# Antibody Fv variants against a Cohnella YugN-like protein

The target is a YugN-like family protein from Cohnella.

Target sequence (residues cited without a prefix): MLLDNTGLNGMRSDLGHLDESGDKLGFVRWQWEYRRATYDLKLHDRTNGQDYFLRITTRAIEGKLENPDAILEVEAVYIGRATFPHGLDYESPIPQPILNAATQRTQDLKKLLS

Starting Fv (heavy chain H: and light chain L:, each numbered sequentially): VH: QVQLQESGPGLVKPSETLSLTCTVSGFPVSEYNLHWVRQAPGKGLEWLGVIYPFGSTNYNTPFTSRLTISVDTSKNQFSLKLSSVTAADTAVYYCAREDKSFLVHWGQGTLVTVSS VL: EIVLTQSPDFQSVTPKEKVTITCRASQSVRKFRHWYQQKPDQSPKLLIKHTSTLVSGIPSRFSGSGSGTDFTLTINSLEAEDAATYYCQQHFDSPDTFGQGTKLEIK

Folding the sequences together gives this model.
């Protein structure tokens, strides 16, 4: 599920600041491409026992991902049910408590990036 | 060599759709953030919007209901459509390529006049 | 939306003088603030990126600085060719915004 009203899309930060801000909120950075990184936050629903990932996708628009001075741009924000081993199911419904938590965490991240 | 060139009608009637094309050379249109900026006669620069390499867009708030930016990779072009125009939309329209967070490469601009 | 307010709107200047143009952002934009020059009937040209970094090929008489929500463009020893309109821009958060412009004329 795409989250398109977070205010994060197109926002920019240096890598060091984004890593620090994300870490304070429990995001883990993953790099699977030379110029792209994702910031994943696992959210657990106690009612259904399922895990969900809030995923923020980014692209390096200046510099390289090994340099904390690199400039990253937020491309998109997704929420999806976690699948084995590291996949996301974007089709399954997202419980409202999970959506509320994800919304709060995106707002907290935007505030820390400012 | 990086070049951008705006093209389209210089005159548009009120309530109609303004349609402009930016033809680019020296780079693939699909690899860069591409912007439209306008300037009313005697006025300052007004940012309209951007299209990203992955196809999503961000539009300036007053234009979110009227503006569409799109890409045609086969022609190496990107375009602007602004619906329901008024005299306030009379301006020079620039296309621009973002290079490392800033607008380095600009087209020469094209004047569009909205008049009956 | 982040509003940028430039000062002054207009200045008539003598060659060799030092000129300072200020830009104030309605909120922090960190280092993501840029300066453009536009001459009559020309497209804008980038002068300063990321508050203070001079773009390659731009004369060293141009400099930029900033603190908090305020940032400045300085022209040390103005030349006649510097007669133009100058715009600040923020590129921190969408929508990207420009200041209203500062026009410099030569006396």
């Amino acid at each position: 599920m795409l989250l398109d009203n977070t205010g994060l899309n197109g926002m920019r930060s240096d890598l060091g600041h984004l890593d620090e801000s994300g870490d304070k909120l429990g995001f883990v950075r993953w790099q699977w491409e030379y110029r792209r990184a994702t910031y994943d936050l696992k959210l657990h629903d106690r009612t259904n026992g399922q895990d969900y990932f809030l995923r923020i996708t980014t692209r390096a628009i200046e510099g390289k991902l090994e340099n904390p001075d690199a400039i990253l741009e937020v491309e998109a924000v997704y929420i999806g049910r976690a699948t084995f081993p590291h996949g996301l199911d974007y089709e399954s419904p997202i419980p409202q408590p999970i959506l509320n938590a994800a919304t709060q965490r995106t707002q907290d991240l935007k505030k820390l990036l400012s | 060599q990086v070049q951008l060139q705006e093209s389209g009608p210089g005159l548009v009637k009120p309530s109609e759709t303004l349609s402009l094309t930016c033809t680019v050379s020296g780079f693939p249109v699909s690899e860069y953030n591409l912007h439209w900026v306008r300037q009313a006669p005697g006025k300052g620069l007004e940012w309209l919007g951007v299209i990203y390499p992955f196809g999503s867009t961000n539009y300036n708030t007053p234009f979110t209901s009227r503006l569409t930016i799109s890409v045609d990779t086969s022609k190496n072009q990107f375009s602007l459509k602004l619906s329901s125009v008024t005299a306030a939309d009379t301006a020079v329209y620039y296309c621009a390529r973002e290079d490392k967070s800033f607008l380095v490469h600009w087209g020469q601009g094209t004047l569009v006049t909205v008049s009956s | 939306e982040i509003v940028l307010t430039q000062s002054p709107d207009f200045q008539s200047v003598t060659p060799k003088e030092k000129v300072t143009i200020t830009c104030r952002a309605s909120q922090s934009v960190r280092k993501f603030r840029h300066w453009y020059q536009q001459k009559p009937d020309q497209s804008p040209k980038l002068l300063i990126k990321h508050t203070s970094t001079l773009v390659s090929g731009i004369p060293s008489r141009f400099s930029g600085s900033g603190s908090g929500t305020d940032f400045t463009l300085t022209i040390n020893s103005l030349e006649a060719e510097d007669a133009a309109t100058y715009y600040c821009q923020q590129h921190f958060d969408s929508p990207d915004t420009f200041g209203q412009g500062t026009k410099l004329e030569i006396k």

All structures and binding effects described here are computed, and would need confirmation by experiment.

## L:D93->S

The first variant carries L:D93->S, and its predicted hold on the target is tighter than that of the starting design. In CDR-L3, L:D93 forms a salt bridge with K110, whereas the serine only grazes M11. The contacts do not explain why giving up an ion pair helps, although an aspartate here may cost more to desolvate than the pairing returns. This variant becomes the working design.

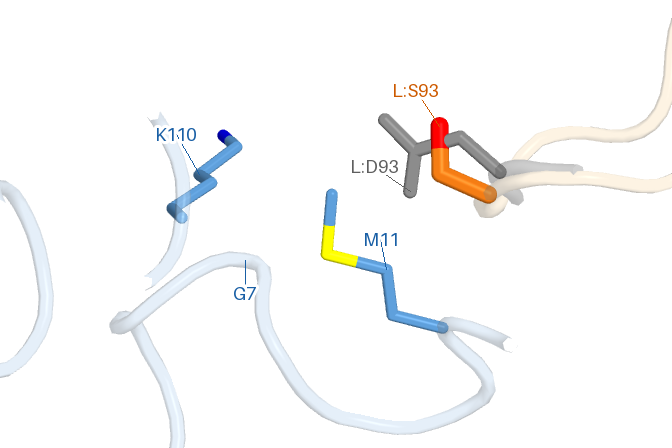
L:D93->S near G7, M11 and K110, with the old side chain in gray, the new one in orange and target residues in blue. The close-ups each come from a single predicted structure, whose polar contacts are dashed; the text goes by what most predictions agree on, which may be fewer bonds.

## H:S101->R

Within the binder, H:S101->R sharply decreases predicted affinity for the target. H:S101, in CDR-H3, makes marginal contact with R12, I61, E62 and I71. With arginine, the complex cannot be modeled reliably, so the new contacts are unknown. A long cationic side chain may be too large for this space and may also repel R12. The working design keeps serine.

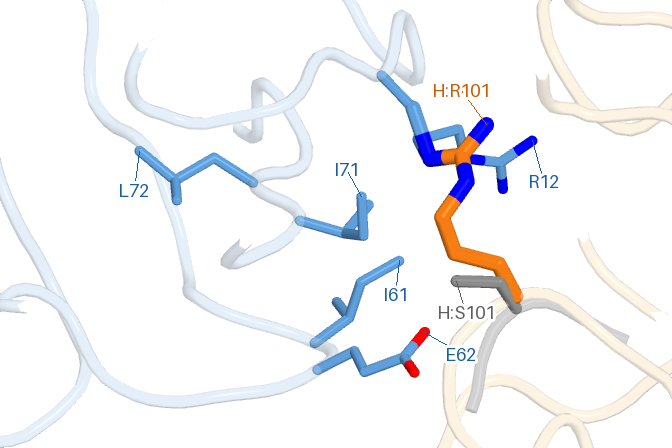
H:S101->R with target residues R12, I61, E62, I71 and L72.

## L:S93->V

With L:S93->V on the binder, predicted binding is down against the working design. Valine turns the serine's faint contact with M11 into packing, and the neighboring L:F92 gains packing against R12. The added contacts do not account for the decline. Since serine outranks both aspartate and valine, this position may prefer a small, uncharged, polar residue. L:S93 stays.

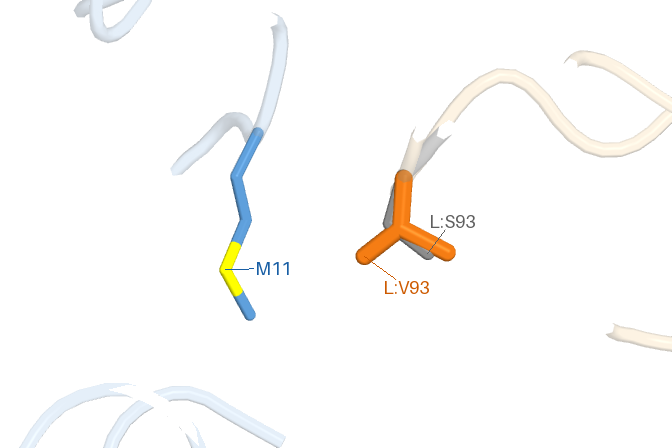
L:S93->V beside target residue M11.

## H:E98->Y

Modeling suggests that H:E98->Y greatly loosens binding relative to the working design. The CDR-H3 glutamate forms a salt bridge with R12, although it also lies near the like charge of E73. The tyrosine variant has no dependable placement on the target. Pairing with R12 plausibly outweighs any repulsion from E73, but the bulk of the ring could also contribute to the loss. The mutation is dropped.

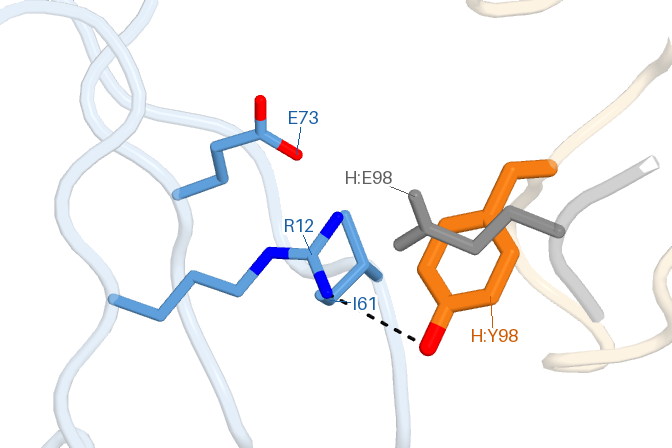
H:E98->Y with target residues R12, I61 and E73.

## H:S101->V

Predicted affinity for H:S101->V is compromised. Serine sits lightly against R12, I61, E62 and I71, while the binding geometry of the valine variant is uncertain. Valine is much smaller than arginine and has no charge, so repulsion cannot explain both results. A need for small size or for a hydroxyl would fit both, and serine is retained.

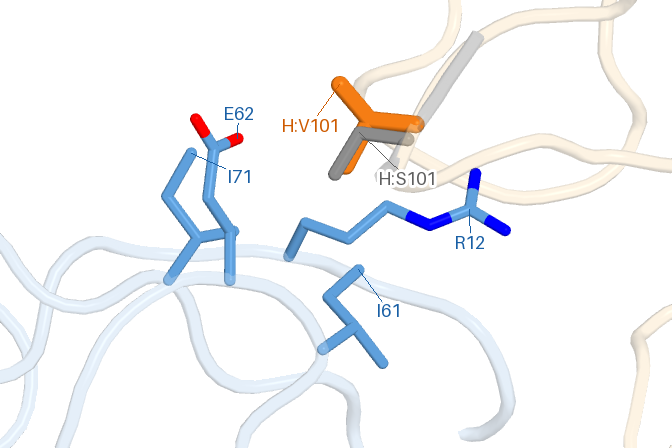
H:S101->V among target residues R12, I61, E62 and I71.

## H:F54->E and L:F32->M

This variant combines H:F54->E with L:F32->M, and its computed hold on the target is far looser. In the working design, H:F54 in CDR-H2 rests against E75, and L:F32 in CDR-L1 covers R12, S13 and I71. Neither replacement can be positioned with confidence. Glutamate could repel E75, and flexible methionine could be a poor substitute for a flat ring, but the two effects cannot be separated. Neither mutation is carried forward.

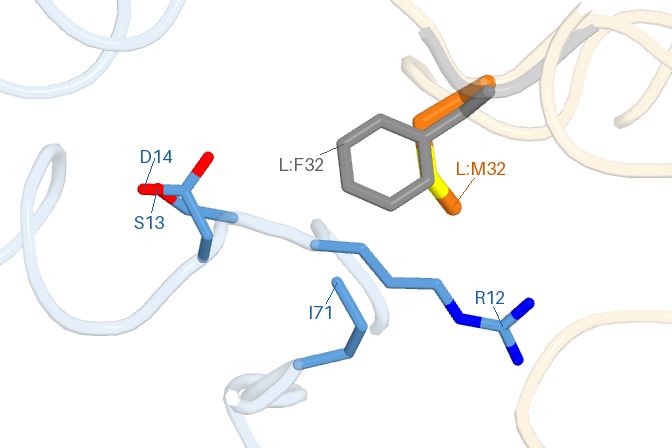
L:F32->M, with the variant laid onto the earlier design's pose, near R12, S13, D14 and I71.

## L:H91->D

Within the binder, L:H91->D increases predicted affinity. The CDR-L3 histidine packs against R12 and hydrogen-bonds to it. Aspartate keeps the packing and forms a salt bridge, giving R12 a second acidic partner alongside H:E98.

Nearby, H:S101 gains packing against I61 and a hydrogen bond to E62, and L:F92 settles against R12. Better charge complementarity around the arginine is a likely cause of the gain, perhaps helped by these adjustments. The mutation joins L:D93->S in the working design.

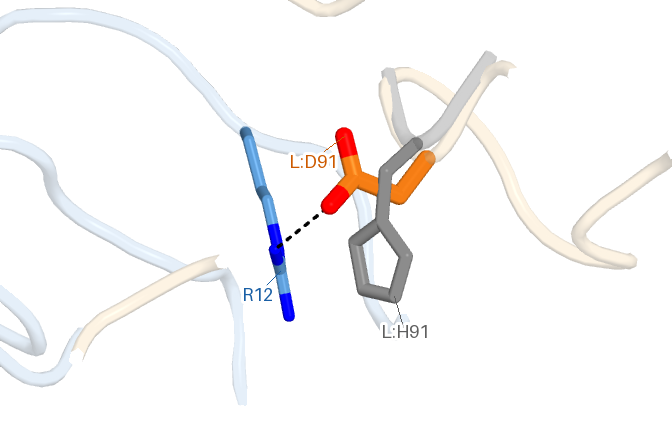
L:H91->D beside target residue R12.

## L:R30->N

L:R30->N on the binder brings predicted binding below that of the working design. The CDR-L1 arginine forms a salt bridge with D14 and lies against H17 and S114 of the target. Asparagine only brushes H17 and L113. It probably lacks both the reach and the positive charge that suit this patch, and L:R30 is kept.

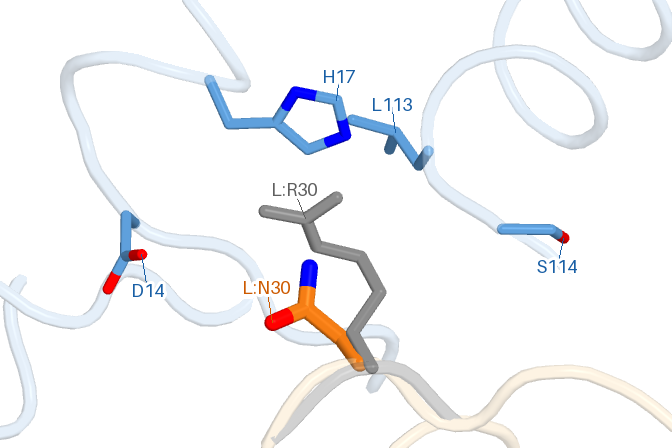
L:R30->N with target residues D14, H17, L113 and S114.

## H:Y52->R and H:F54->V

The modeled complex suggests that H:Y52->R with H:F54->V greatly tightens binding relative to the working design. Both CDR-H2 positions face an acidic stretch of target strand. Where H:Y52 simply packs against E73, the arginine forms a salt bridge with it and lies along both E73 and E75. H:V54 preserves the phenylalanine's contact with E75, and H:S56 gains a hydrogen bond to the E75 backbone.

A positive charge is a natural match for these glutamates, and the smaller valine may let the loop sit closer. This variant does not show how much each mutation contributes. Both enter the working design.

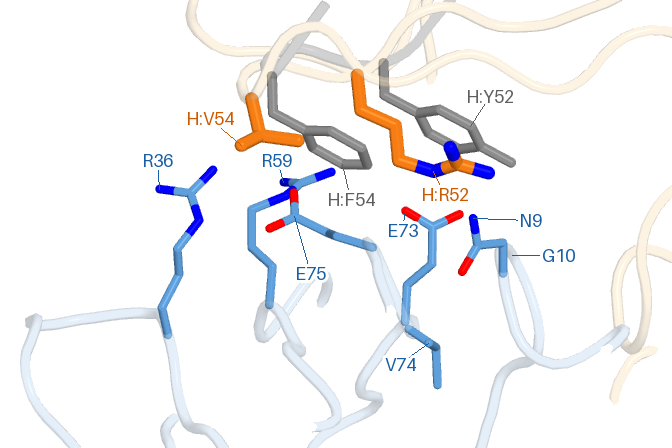
H:Y52->R and H:F54->V with target residues including R59, E73, V74 and E75.

## L:F32->V

For L:F32->V, predicted affinity is severely compromised. Phenylalanine spans R12, S13 and I71, whereas valine reaches only R12. A hydrogen bond gained between L:H50 and E62 does not make up the difference. The broad aromatic surface appears to matter, which is also consistent with the earlier double variant carrying methionine here. L:F32 remains.

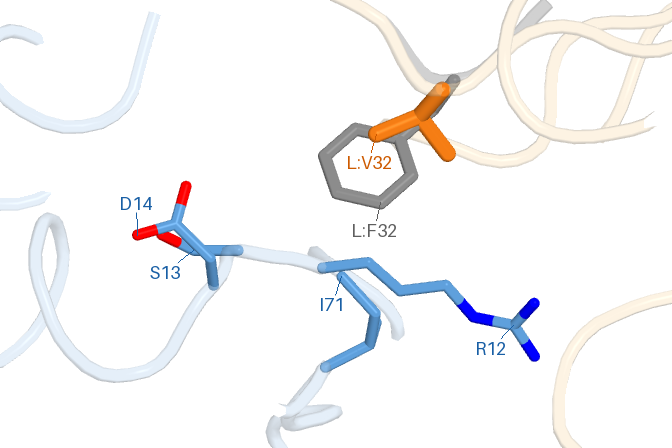
L:F32->V with target residues R12, S13, D14 and I71.

## L:F92->Y

The mutation is L:F92->Y, and the expected effect is a looser hold on the target. In CDR-L3, L:F92 packs against M11, R12 and S114, and its backbone hydrogen-bonds to that of R12. Tyrosine keeps the backbone bond and the M11 contact, but exchanges the other packing for hydrogen bonds to the backbone of L113 and S114. Such bonds at the end of the target chain may compete with water and be worth less than the packing they replace. Phenylalanine is retained.

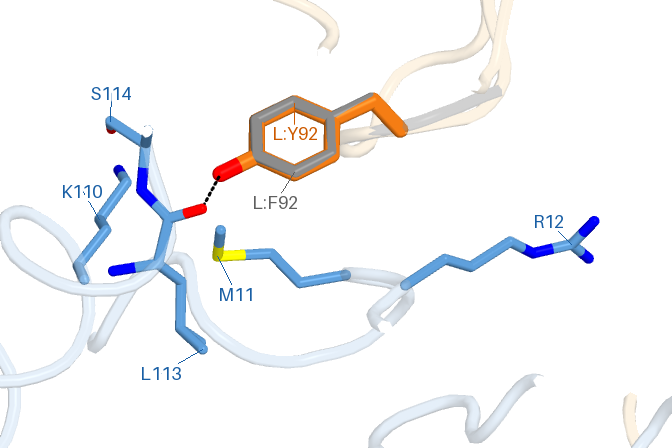
L:F92->Y with target residues M11, R12, K110, L113 and S114.

## H:F102->W

Within the binder, H:F102->W leaves predicted affinity about the same. The CDR-H3 phenylalanine scarcely reaches E62, and the larger tryptophan packs against it. Extra aromatic contact with a charged side chain seems to offer little here. The working design keeps H:F102.

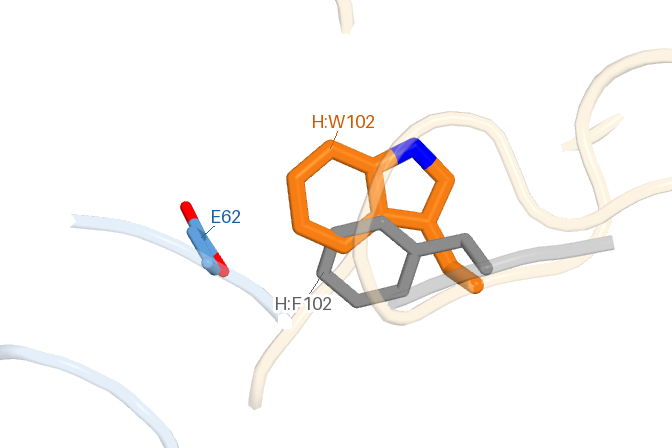
H:F102->W beside target residue E62.

## L:S28->Y and L:D91->W

With L:S28->Y and L:D91->W on the binder, computed binding falls far below the working design. L:S28 in CDR-L1 only skims S114, and tyrosine finds no lasting contact. L:W91 packs against R12 and makes a backbone hydrogen bond with it, but cannot form the aspartate's salt bridge. L:D96 pairs with R12 instead, and L:H50 gains a hydrogen bond to E62.

H:S101, meanwhile, loses its backbone hydrogen bond with R12 and its packing against I61. The bulky indole may disturb the arrangement around R12, although an effect of L:Y28 cannot be excluded. Both mutations are dropped.

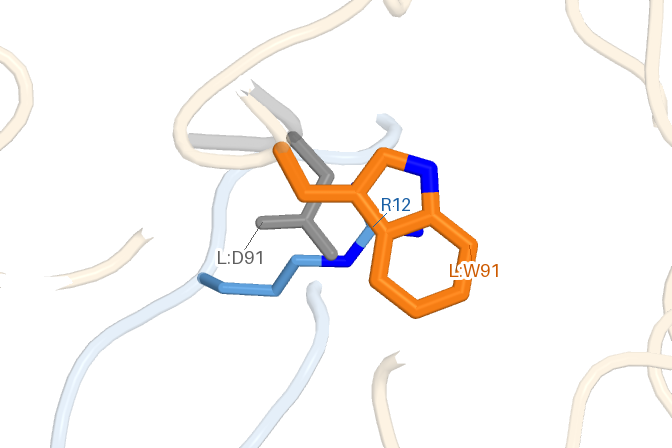
L:D91->W beside target residue R12.

## H:R52->Q

The modeled complex suggests that H:R52->Q loosens binding compared with the working design. Glutamine still lies against E75, and it hydrogen-bonds to E73 and the V74 backbone, but the salt bridge and packing with E73 are gone. Because H:V54 is unchanged, this comparison supports a contribution from arginine itself, probably through its charge. H:R52 stays.

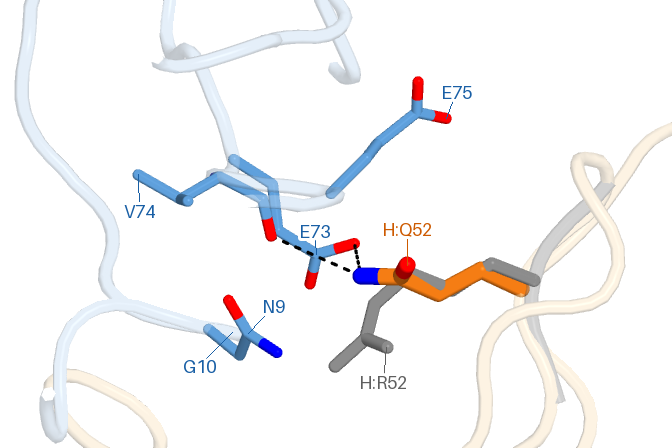
H:R52->Q with target residues N9, G10, E73, V74 and E75.

## H:N33->W

Predicted affinity for H:N33->W is heavily compromised. The CDR-H1 asparagine hydrogen-bonds to both R59 and E73. Tryptophan keeps a bond to E73 and packs against R59 and I61, but no longer hydrogen-bonds to R59. H:R52 and H:S56 also lose their contacts with E75. The large ring probably displaces CDR-H2, at a cost that outweighs separating the like charges of H:E98 and E73. The mutation is not kept.

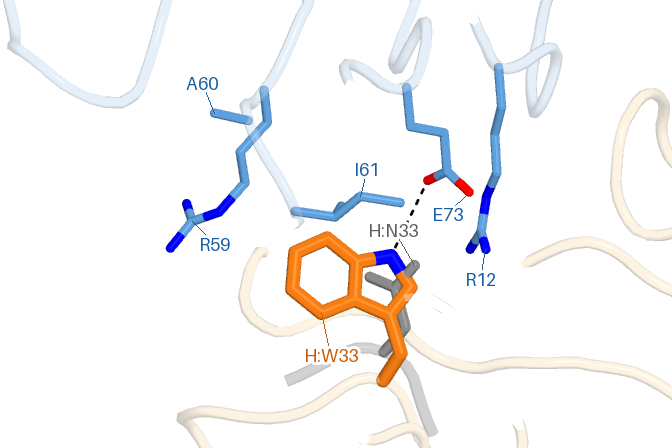
H:N33->W with target residues R12, R59, A60, I61 and E73.

## The design with H:Y52->R, H:F54->V, L:H91->D and L:D93->S

The best design of the series carries these four mutations. Its interface is modeled with confidence, and its predicted binding is far stronger than that of the starting Fv.

Final sequence: VH: QVQLQESGPGLVKPSETLSLTCTVSGFPVSEYNLHWVRQAPGKGLEWLGVIRPVGSTNYNTPFTSRLTISVDTSKNQFSLKLSSVTAADTAVYYCAREDKSFLVHWGQGTLVTVSS VL: EIVLTQSPDFQSVTPKEKVTITCRASQSVRKFRHWYQQKPDQSPKLLIKHTSTLVSGIPSRFSGSGSGTDFTLTINSLEAEDAATYYCQQDFSSPDTFGQGTKLEIK

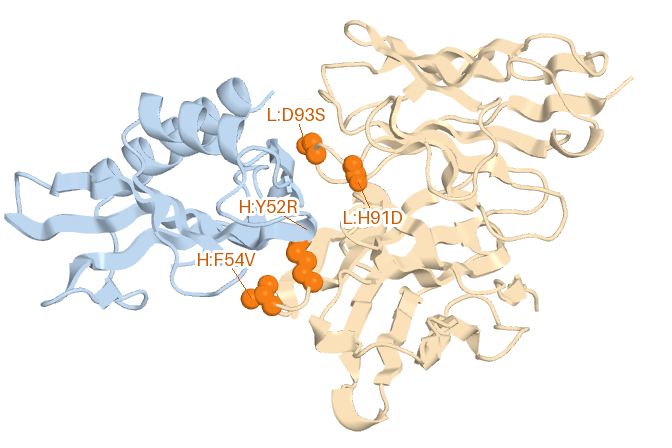
The whole final complex, with the target in pale blue, the binder in pale orange and side chains that differ from the start as orange spheres.

## What the predictions favor

The predictions favor a binder that surrounds R12 with acidic and aromatic side chains. H:E98 and L:D91 supply the salt bridges, while L:F32 and L:F92 pack against the arginine and its neighbors. At E73 and E75, the preferred combination is a positive H:R52 with a compact H:V54, supported by hydrogen bonds from H:N33 and H:S56. A long, basic residue is favored at L:30, near the target's D14 and H17, although the final model shows it engaging only H17. Serine is the best residue tested at both H:101 and L:93.

The same predictions argue against bulky replacements at H:33, H:98, H:101 and probably L:91. They also disfavor shrinking L:F32, adding a hydroxyl to L:F92, and neutralizing H:R52 or L:R30. Additional contacts alone are a poor guide on this target, where the favored side chains match the local charge and leave neighboring interactions intact.